Side-chain changes in a minibinder against a bacterial HEPN domain protein

A tryptophan projects from a helix of the target, a bacterial HEPN domain-containing protein, into a largely helical site where aromatic and aliphatic side chains lie among charged ones. A 71-residue minibinder was varied against this site, with each round built on the running best and compared with it. No experiment tested these designs; all structures and outcomes are model-based predictions.

Target sequence: MICYIHILTICAESPKLLYNAALFRVRNIFTGYDKEHRTENEVEVFQEVALLQRSYPNMHVRRVISYTHLEKMMRVTENADFFSGLPRQTAQQMVKQSVTDFKNWLASLREYKKHTRKVSG

Starting binder: GLSVLEKLDLIEKEVPKATNPEEAIKAFAILMDLMDSDDSDDPEVYDRFIEVFNKIFDKYMDIMFRKRFGQ

Backbone model:
């Protein structure tokens, strides 16, 4: 018999699982972009990019994937974390937050490098 | 001094201690500076770099998630 605690635990973990699944794709697109010899994970994710672009030929995925393209990609690939029973707006928010946090990470790294180079120079 | 692999081990040990995004960014910068200074094509060093990179990345994103949605 599944108890309420197990059900609530599964529901509480679903947003984090989706957030991480989205970040996995963002990271692997970023590191695998225009790369001649992709890792196994990069190959897998670029197969999803190919399916997206067959389904929506005008969506040209860039090195940092947009929220719009990522959300569509996870829908056309029928991603299990995206379709895990979360309310649609919550699932979309997790995917959007993953892209936002990745962009913030890039910006923060650039900011830190500027400060370090000034000290060195 | 320490080898590149030993320095990567030290960076890796500090990752779980990060409590805010600025600490994780500092760890990234130290990692990137280390790899910029290393000219070896040693596949073991590269594999360790990727592993440590992914750990810091996961830590940073976990901190950001908890700030937004959790404890």
């Amino acid at each position: 018999m599944i108890c309420y605690i197990h059900i609530l635990t599964i529901c509480a973990e679903s947003p984090k699982l989706l957030y991480n699944a989205a970040l996995f794709r963002v990271r692997n697109i970023f590191t695998g972009y225009d790369k001649e010899h992709r890792t196994e994970n990069e190959v897998e994710v670029f197969q999803e990019v190919a399916l997206l672009q067959r389904s929506y030929p005008n969506m040209h995925v860039r090195r940092v994937i947009s929220y719009t393209h990522l959300e569509k990609m996870m829908r056309v690939t029928e991603n299990a974390d995206f379709f895990s029973g979360l309310p649609r707006q919550t699932a979309q928010q997790m995917v959007k937050q993953s892209v936002t946090d990745f962009k913030n990470w890039l910006a923060s790294l650039r900011e830190y490098k500027k400060h370090t180079r000034k000290v060195s120079g | 001094g320490l080898s590149v692999l030993e320095k990567l081990d030290l960076i890796e040990k500090e990752v779980p201690k990060a409590t805010n995004p600025e600490e994780a960014i500092k760890a990234f910068a130290i990692l990137m500076d280390l790899m910029d200074s290393d000219d070896s094509d040693d596949p073991e060093v590269y594999d360790r770099f990727i592993e440590v990179f992914n750990k810091i990345f996961d830590k940073y994103m976990d901190i950001m998630f908890r700030k937004r949605f959790g404890q």

In the starting model, the binder's second and third helices formed the interface. Its Phe28, Phe53, Phe57, Tyr60 and Met61 surrounded the target's tryptophan, Trp105, while its Asp58 and Asp62 formed salt bridges with the target's Arg27 and Lys16.

In the first round, introducing Phe65→Trp into the binder was predicted to improve binding. On the third helix, Phe65 had rested against the target's Pro15, Lys16 and Tyr19. Tryptophan kept the latter two, and a salt bridge appeared elsewhere between binder Asp33 and target Lys113. The broader indole ring may have covered the tyrosine and the aliphatic stem of the lysine more fully. This design became the running best.

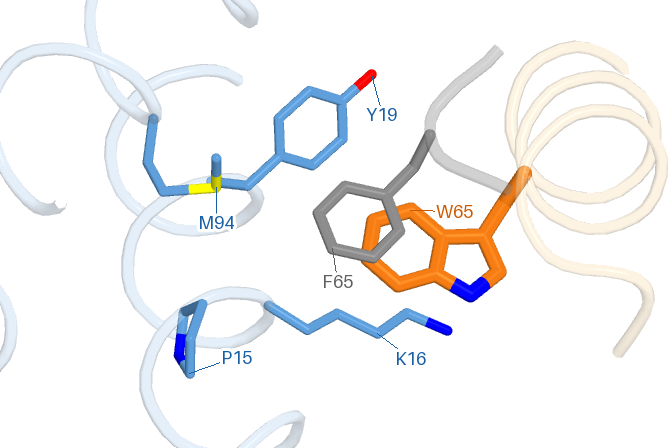
Phe65→Trp beside target Pro15, Lys16, Tyr19 and Met94, with the old side chain in gray, the new one in orange and target residues in blue. Dashes in these pictures mark polar contacts in a single prediction; the text follows the consensus of the predictions, so the two can differ.

The Ala29→His/Tyr46→Glu variant showed reduced binding in the prediction and was set aside. On the second helix, His29 kept alanine's contact with target Tyr112 and reached Lys113, but the Asp33 salt bridge disappeared. On the third, Tyr46 had lain against target His37, Thr39 and Glu42, hydrogen bonding to Glu42 and the backbone of Thr31. Glutamate made no lasting contact there. Losing the ring and placing an acid near Glu42 was a plausible cause, although the two changes were not separated.

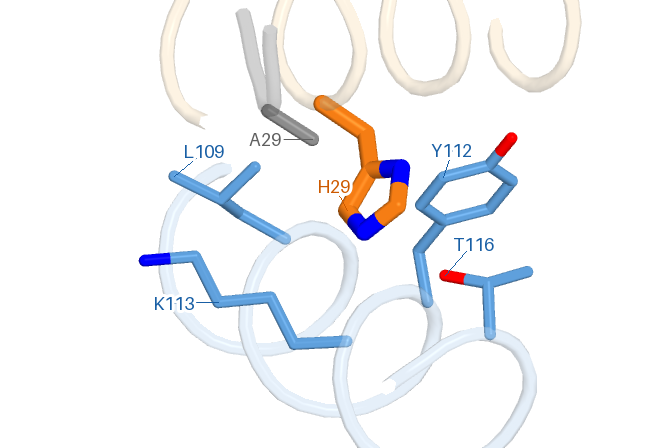
Ala29→His with target Leu109, Tyr112, Lys113 and Thr116.

Once Asp33→Ile/Phe57→Ile was in the sequence, predicted affinity was lower, and the pair was dropped. Asp33 had supplied the charge opposite target Lys113, and Phe57 had touched target Leu23, Arg27, Phe102 and Trp105. The variant could not be placed reliably on the target, so its contacts were unknown. Either the missing charge or the poorer fit of a β-branched residue at position 57 could have contributed.

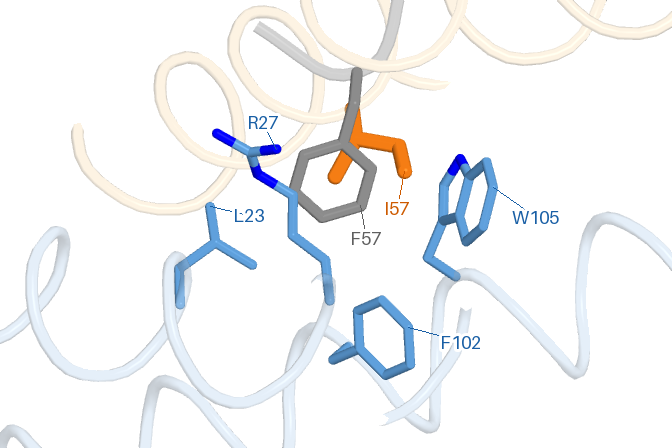
Phe57→Ile among target Leu23, Arg27, Phe102 and Trp105.

When introduced together, Asp58→Ala/Arg68→Met was predicted to impair binding severely. In the running best, these third-helix residues formed salt bridges, Asp58 with target Arg27 and Arg68 with target Asp101, and Arg68 also lay along Gln97. No dependable model of the new complex emerged. Neither neutral replacement could form an ion pair, which suggested that at least one of the bridges mattered. Both original residues stayed.

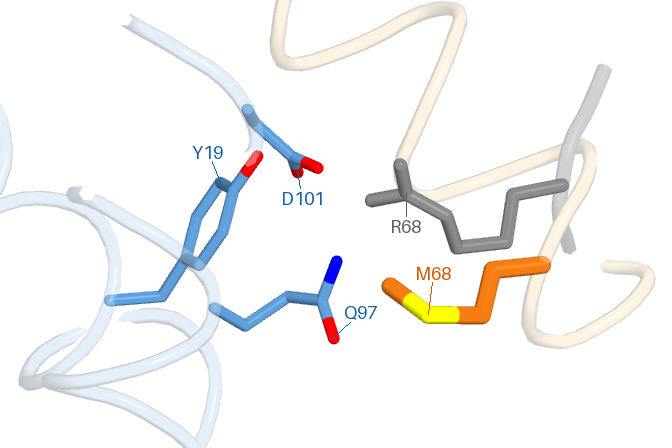
Arg68→Met near target Tyr19, Gln97 and Asp101.

The Trp65→Tyr/Arg68→Trp variant showed greatly reduced computed binding and was discarded. Its position on the target was again uncertain. The changes shrank the ring that had faced target Lys16 and Tyr19 and put a bulky neutral group in place of the partner of Asp101. Arg68 had now been replaced in two heavily penalized designs, hinting at a need for its charge, though it had never been changed alone.

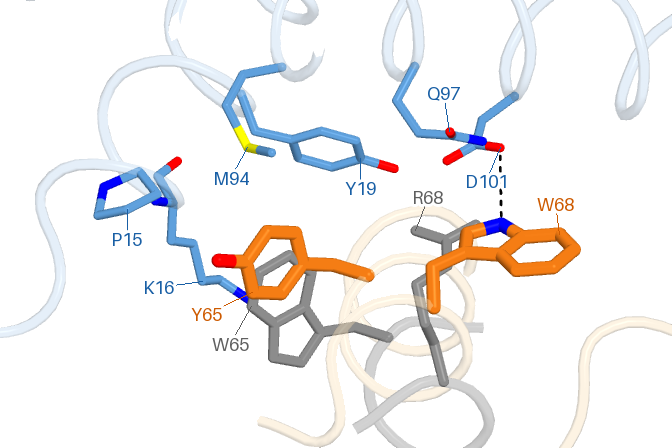
Trp65→Tyr/Arg68→Trp with target Pro15, Lys16, Tyr19, Met94, Gln97 and Asp101.

With Pro43→Gln/Asn54→Gln in the sequence, affinity was expected to be much lower, and the running best stood. Pro43, early in the third helix, had touched target His37, while Asn54 had lain against Arg27 and hydrogen bonded to it. The modelled arrangement was too uncertain to assign new contacts. Glutamine lacked proline's backbone constraint and held its amide farther out than asparagine, and either difference might have disturbed the fit.

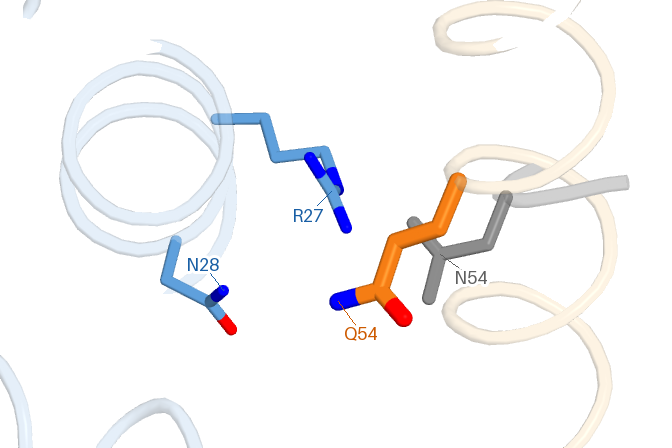
Asn54→Gln beside target Arg27 and Asn28.

Introducing Ile56→Gly/Met61→Phe was predicted to improve binding. Position 56, on the third helix, had no persistent target contact before or after. Phe61 kept methionine's contacts with target Leu23, Asp101 and Trp105 and added Phe102, so a ring appeared to suit this aromatic patch. Elsewhere, binder Met32 met target Phe30 and Leu109 and binder Met35 met Thr31, while Phe57 lost touch with Trp105. The glycine's share in the gain was unknown, and both changes were carried forward.

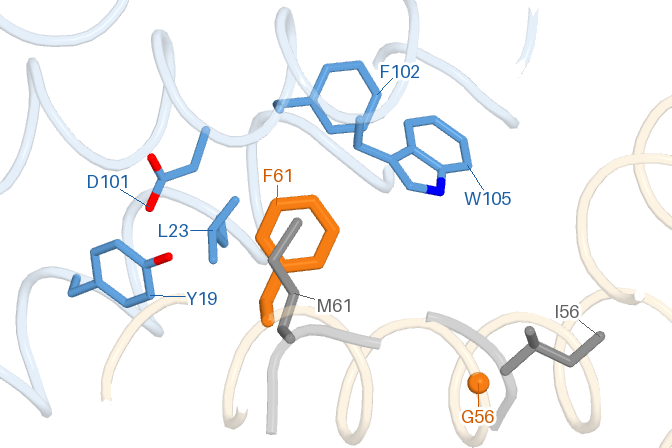
Ile56→Gly/Met61→Phe with target Tyr19, Leu23, Asp101, Phe102 and Trp105.

The Ile30→Leu/Pro43→Leu variant showed a large fall in predicted binding and was not kept. Position 30, on the second helix, stayed clear of the target, and Leu43 touched His37 as proline had. Binder Asp36 gained a salt bridge to target Lys113, but the new contacts of Met32 and Met35 vanished. The contacts at the changed positions did not explain the loss. As in the earlier replacement of Pro43, an effect on the binder's own shape was possible.

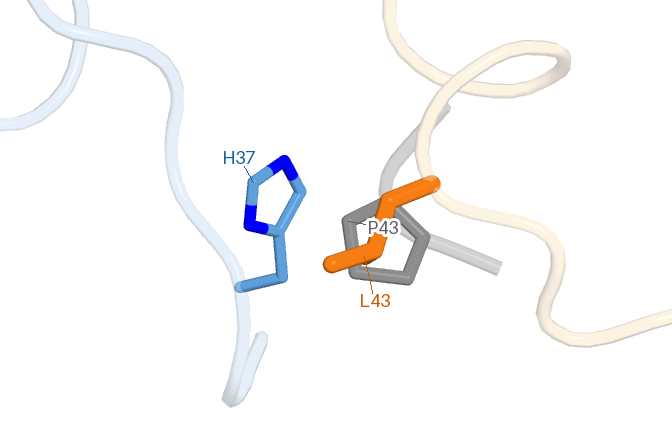
Pro43→Leu next to target His37.

Once Ile50→Gln was present, computed affinity was much lower. In the third helix, isoleucine had bridged target Thr31 and Thr39, whereas glutamine reached only Thr39. Binder Met32 and Met35 also lost their contacts, although Ile25 met target Trp105 and Asp36 paired with Lys113. This single change suggested that the threonines were better covered by a branched hydrocarbon than by a flexible amide. Ile50 was retained.

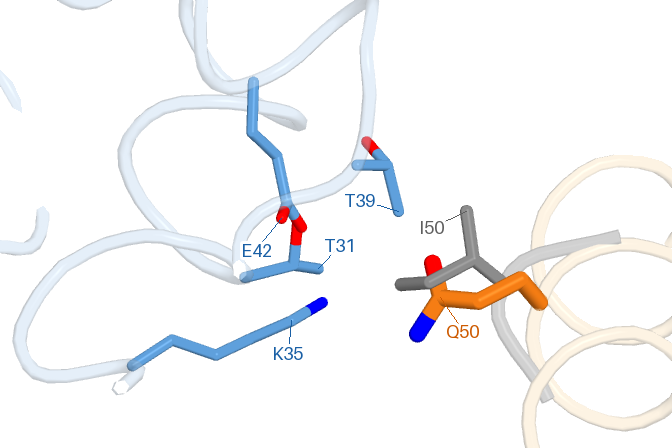
Ile50→Gln with target Thr31, Lys35, Thr39 and Glu42.

When introduced into the second helix, Lys26→Ile/Met32→Val was predicted to impair binding. Ile26 leaned on target Tyr112 as lysine had. Met32 had spanned target Phe30 and Leu109, but the shorter valine touched only Leu109. Lost reach was one possible cause, and the poorer helix-forming tendency of two β-branched residues was another. Neither change was adopted.

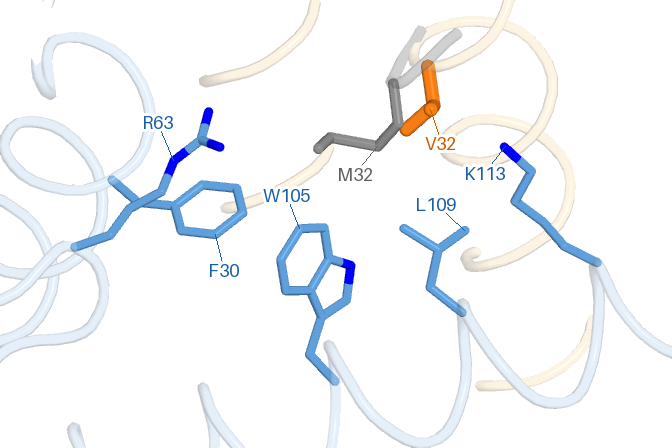
Met32→Val with target Phe30, Arg63, Trp105, Leu109 and Lys113.

The Asp47→Arg variant showed essentially unchanged binding in the model. Asp47, on the third helix, had hydrogen bonded to target His37. Arginine found no stable partner, and binder Pro43 also lost contact with His37. These interactions with a target loop therefore seemed to contribute little. The running best remained as it was.

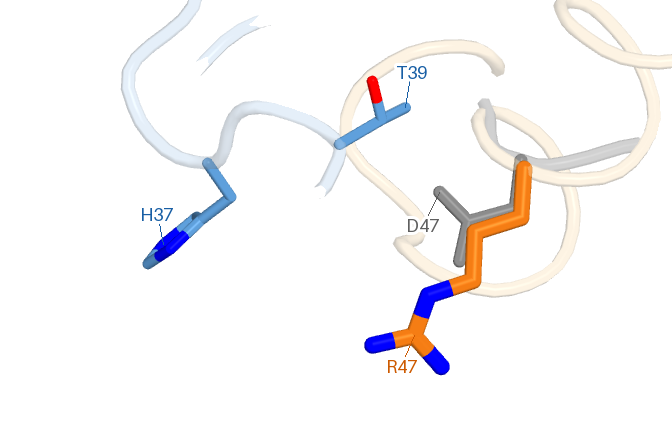
Asp47→Arg near target His37 and Thr39.

With Phe53→Asn/Tyr60→Phe in the third helix, predicted affinity was far lower, and the variant was rejected. Phe53 had lain among target Arg27, Thr31 and Trp105, and the small, polar asparagine engaged none of them. Phe60 preserved tyrosine's contact with Trp105. Binder Tyr46 gained a hydrogen bond to target Lys35, but Met32 and Met35 disengaged. Removal of the central ring was the likelier cause, although a role for the Tyr60 hydroxyl could not be excluded.

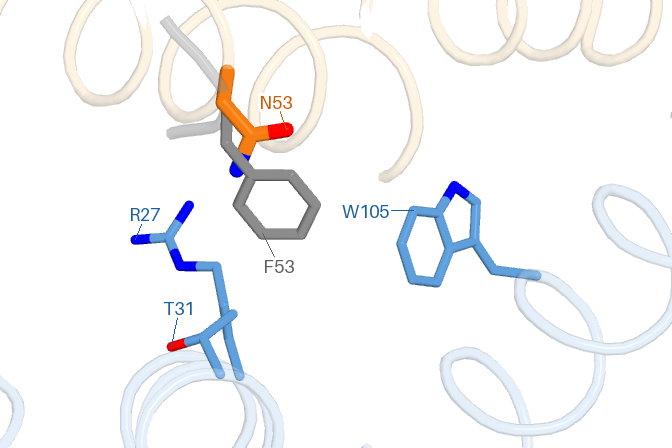
Phe53→Asn with target Arg27, Thr31 and Trp105.

Introducing Phe28→Arg/Ala29→Pro was predicted to weaken binding. Arg28 kept phenylalanine's contact with target Trp105, reached Leu109, and hydrogen bonded to Ser108 and the Trp105 backbone. Pro29 added Leu109 to the existing Tyr112 contact, and binder Phe57 regained Trp105. However, binder Ile25 came away from target Ser108, Leu109 and Tyr112. Proline may have distorted the second helix, or a charge may have been costly in this nonpolar setting. The pair was left behind.

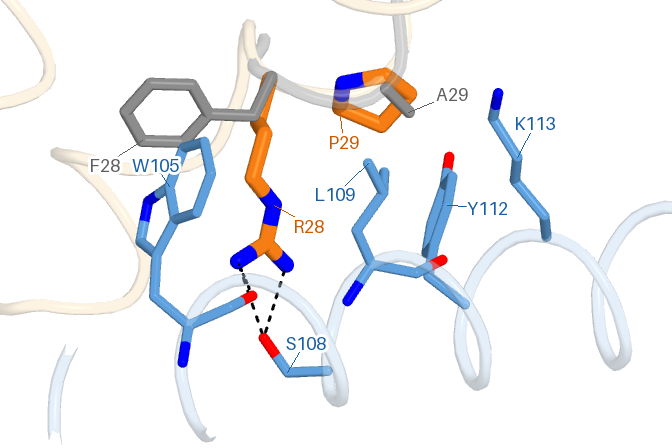
Phe28→Arg/Ala29→Pro with target Trp105, Ser108, Leu109, Tyr112 and Lys113.

The Asp47→Arg/Met64→Val variant showed improved predicted binding and became the running best. Arg47 again gave up the hydrogen bond to target His37. Because that change alone had been neutral in the same background, the gain pointed to Val64, either by itself or in combination. Both methionine and valine only grazed target Tyr19 and Asp101 from the third helix, so the contacts offered no explanation.

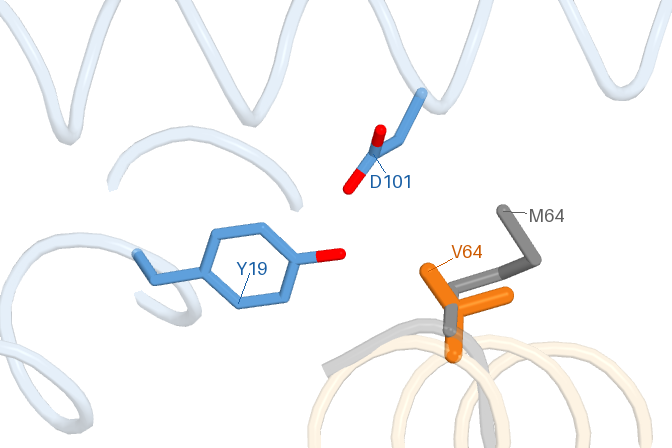
Met64→Val near target Tyr19 and Asp101.

Once Asp36→Ser was in the sequence, affinity was expected to be about the same. Neither residue at this second-helix position held a consistent contact with the target, although binder Met32 slipped away from target Leu109. The acid appeared dispensable in this background, but serine offered no advantage and Asp36 stayed.

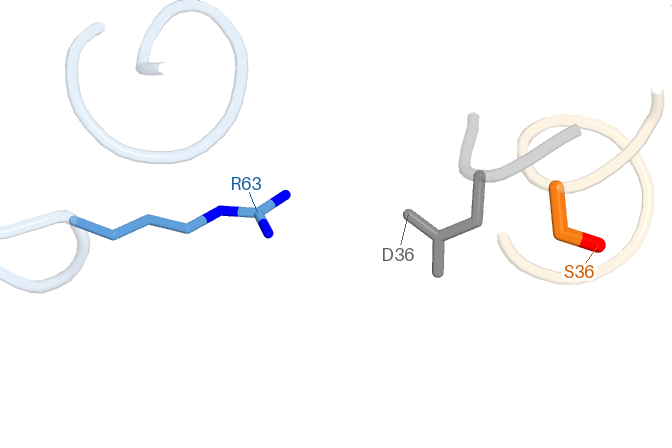
Asp36→Ser near target Arg63.

When introduced into this binder, Phe28→Met/Phe57→Leu was predicted to improve binding. Met28 maintained the contact with target Trp105. Leu57 kept Arg27 and exchanged Leu23 and Phe102 for Trp105. Binder Phe53 reached target Phe30 and Asp36 paired with Lys113, while contacts were lost between binder Met32 and Phe30, Met35 and Thr31, and Ser40 and Lys35. Slimmer nonpolar side chains may have settled more easily around the tryptophan. Unlike the isoleucine tried earlier, leucine branches away from the backbone and suits a helix well, but neither was tested alone. Both changes entered the running best.

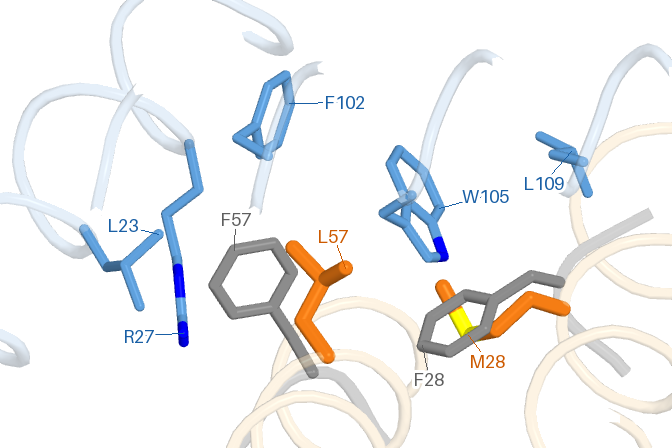
Phe28→Met/Phe57→Leu with target Leu23, Arg27, Phe102, Trp105 and Leu109.

The Ile25→Phe/Ile50→Gln variant showed reduced computed binding and was not adopted. Phe25 met the same target residues as isoleucine: Trp105, Ser108, Leu109 and Tyr112. Gln50 lost Thr31 and only skimmed Lys35 and Thr39. Binder Asp33 traded its Lys113 salt bridge for a hydrogen bond to Tyr112, and Asn54 gained a backbone hydrogen bond with Arg27, while Lys26 and Met28 lost their contacts. Since Gln50 had already been unfavorable alone, it could have accounted for the decline, leaving the effect of Phe25 unresolved.

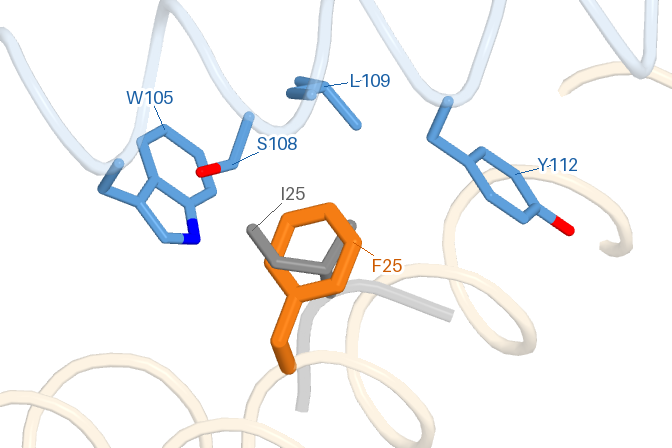
Ile25→Phe with target Trp105, Ser108, Leu109 and Tyr112.

The best design overall carried Phe28→Met/Asp47→Arg/Ile56→Gly/Phe57→Leu/Met61→Phe/Met64→Val/Phe65→Trp. Its interface was modelled with confidence, and it was predicted to bind far better than the starting binder.

Final binder: GLSVLEKLDLIEKEVPKATNPEEAIKAMAILMDLMDSDDSDDPEVYRRFIEVFNKGLDKYFDIVWRKRFGQ

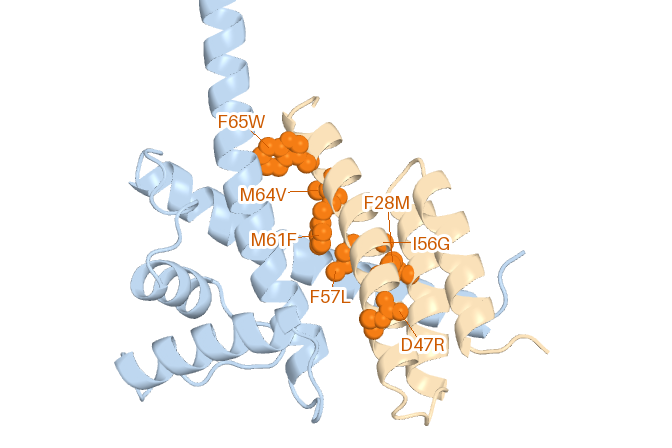
The final complex, with the target in pale blue, the binder in pale orange and side chains that differ from the start as orange spheres.

Taken together, the predictions favored a nonpolar enclosure for target Trp105, made from binder Ile25, Met28, Phe53, Leu57, Tyr60 and Phe61. The best design used rings at positions 53 and 61 and slimmer side chains at 28 and 57. Around this center, the models favored tryptophan at 65 against target Lys16 and Tyr19 and a branched hydrocarbon at 50 against Thr31 and Thr39. With less certainty, they supported Tyr46 beside target Glu42, the long Met32 near Leu109, and a compact valine at 64. Complementary charges lined the edges, with binder Asp33 and Asp36 facing Lys113, Asp58 facing Arg27, Asp62 facing Lys16, and Arg68 facing Asp101, although Asp36 and the peripheral position 47 tolerated substitution.

The clearest change to avoid was glutamine at position 50. Paired changes also argued against a small polar residue at 53, replacing Pro43, Tyr46 or Ala29, and removing the charges at 33, 58 or 68. Added contacts did not by themselves ensure better predicted binding, and the favored designs kept the center nonpolar and the main salt bridges around it intact.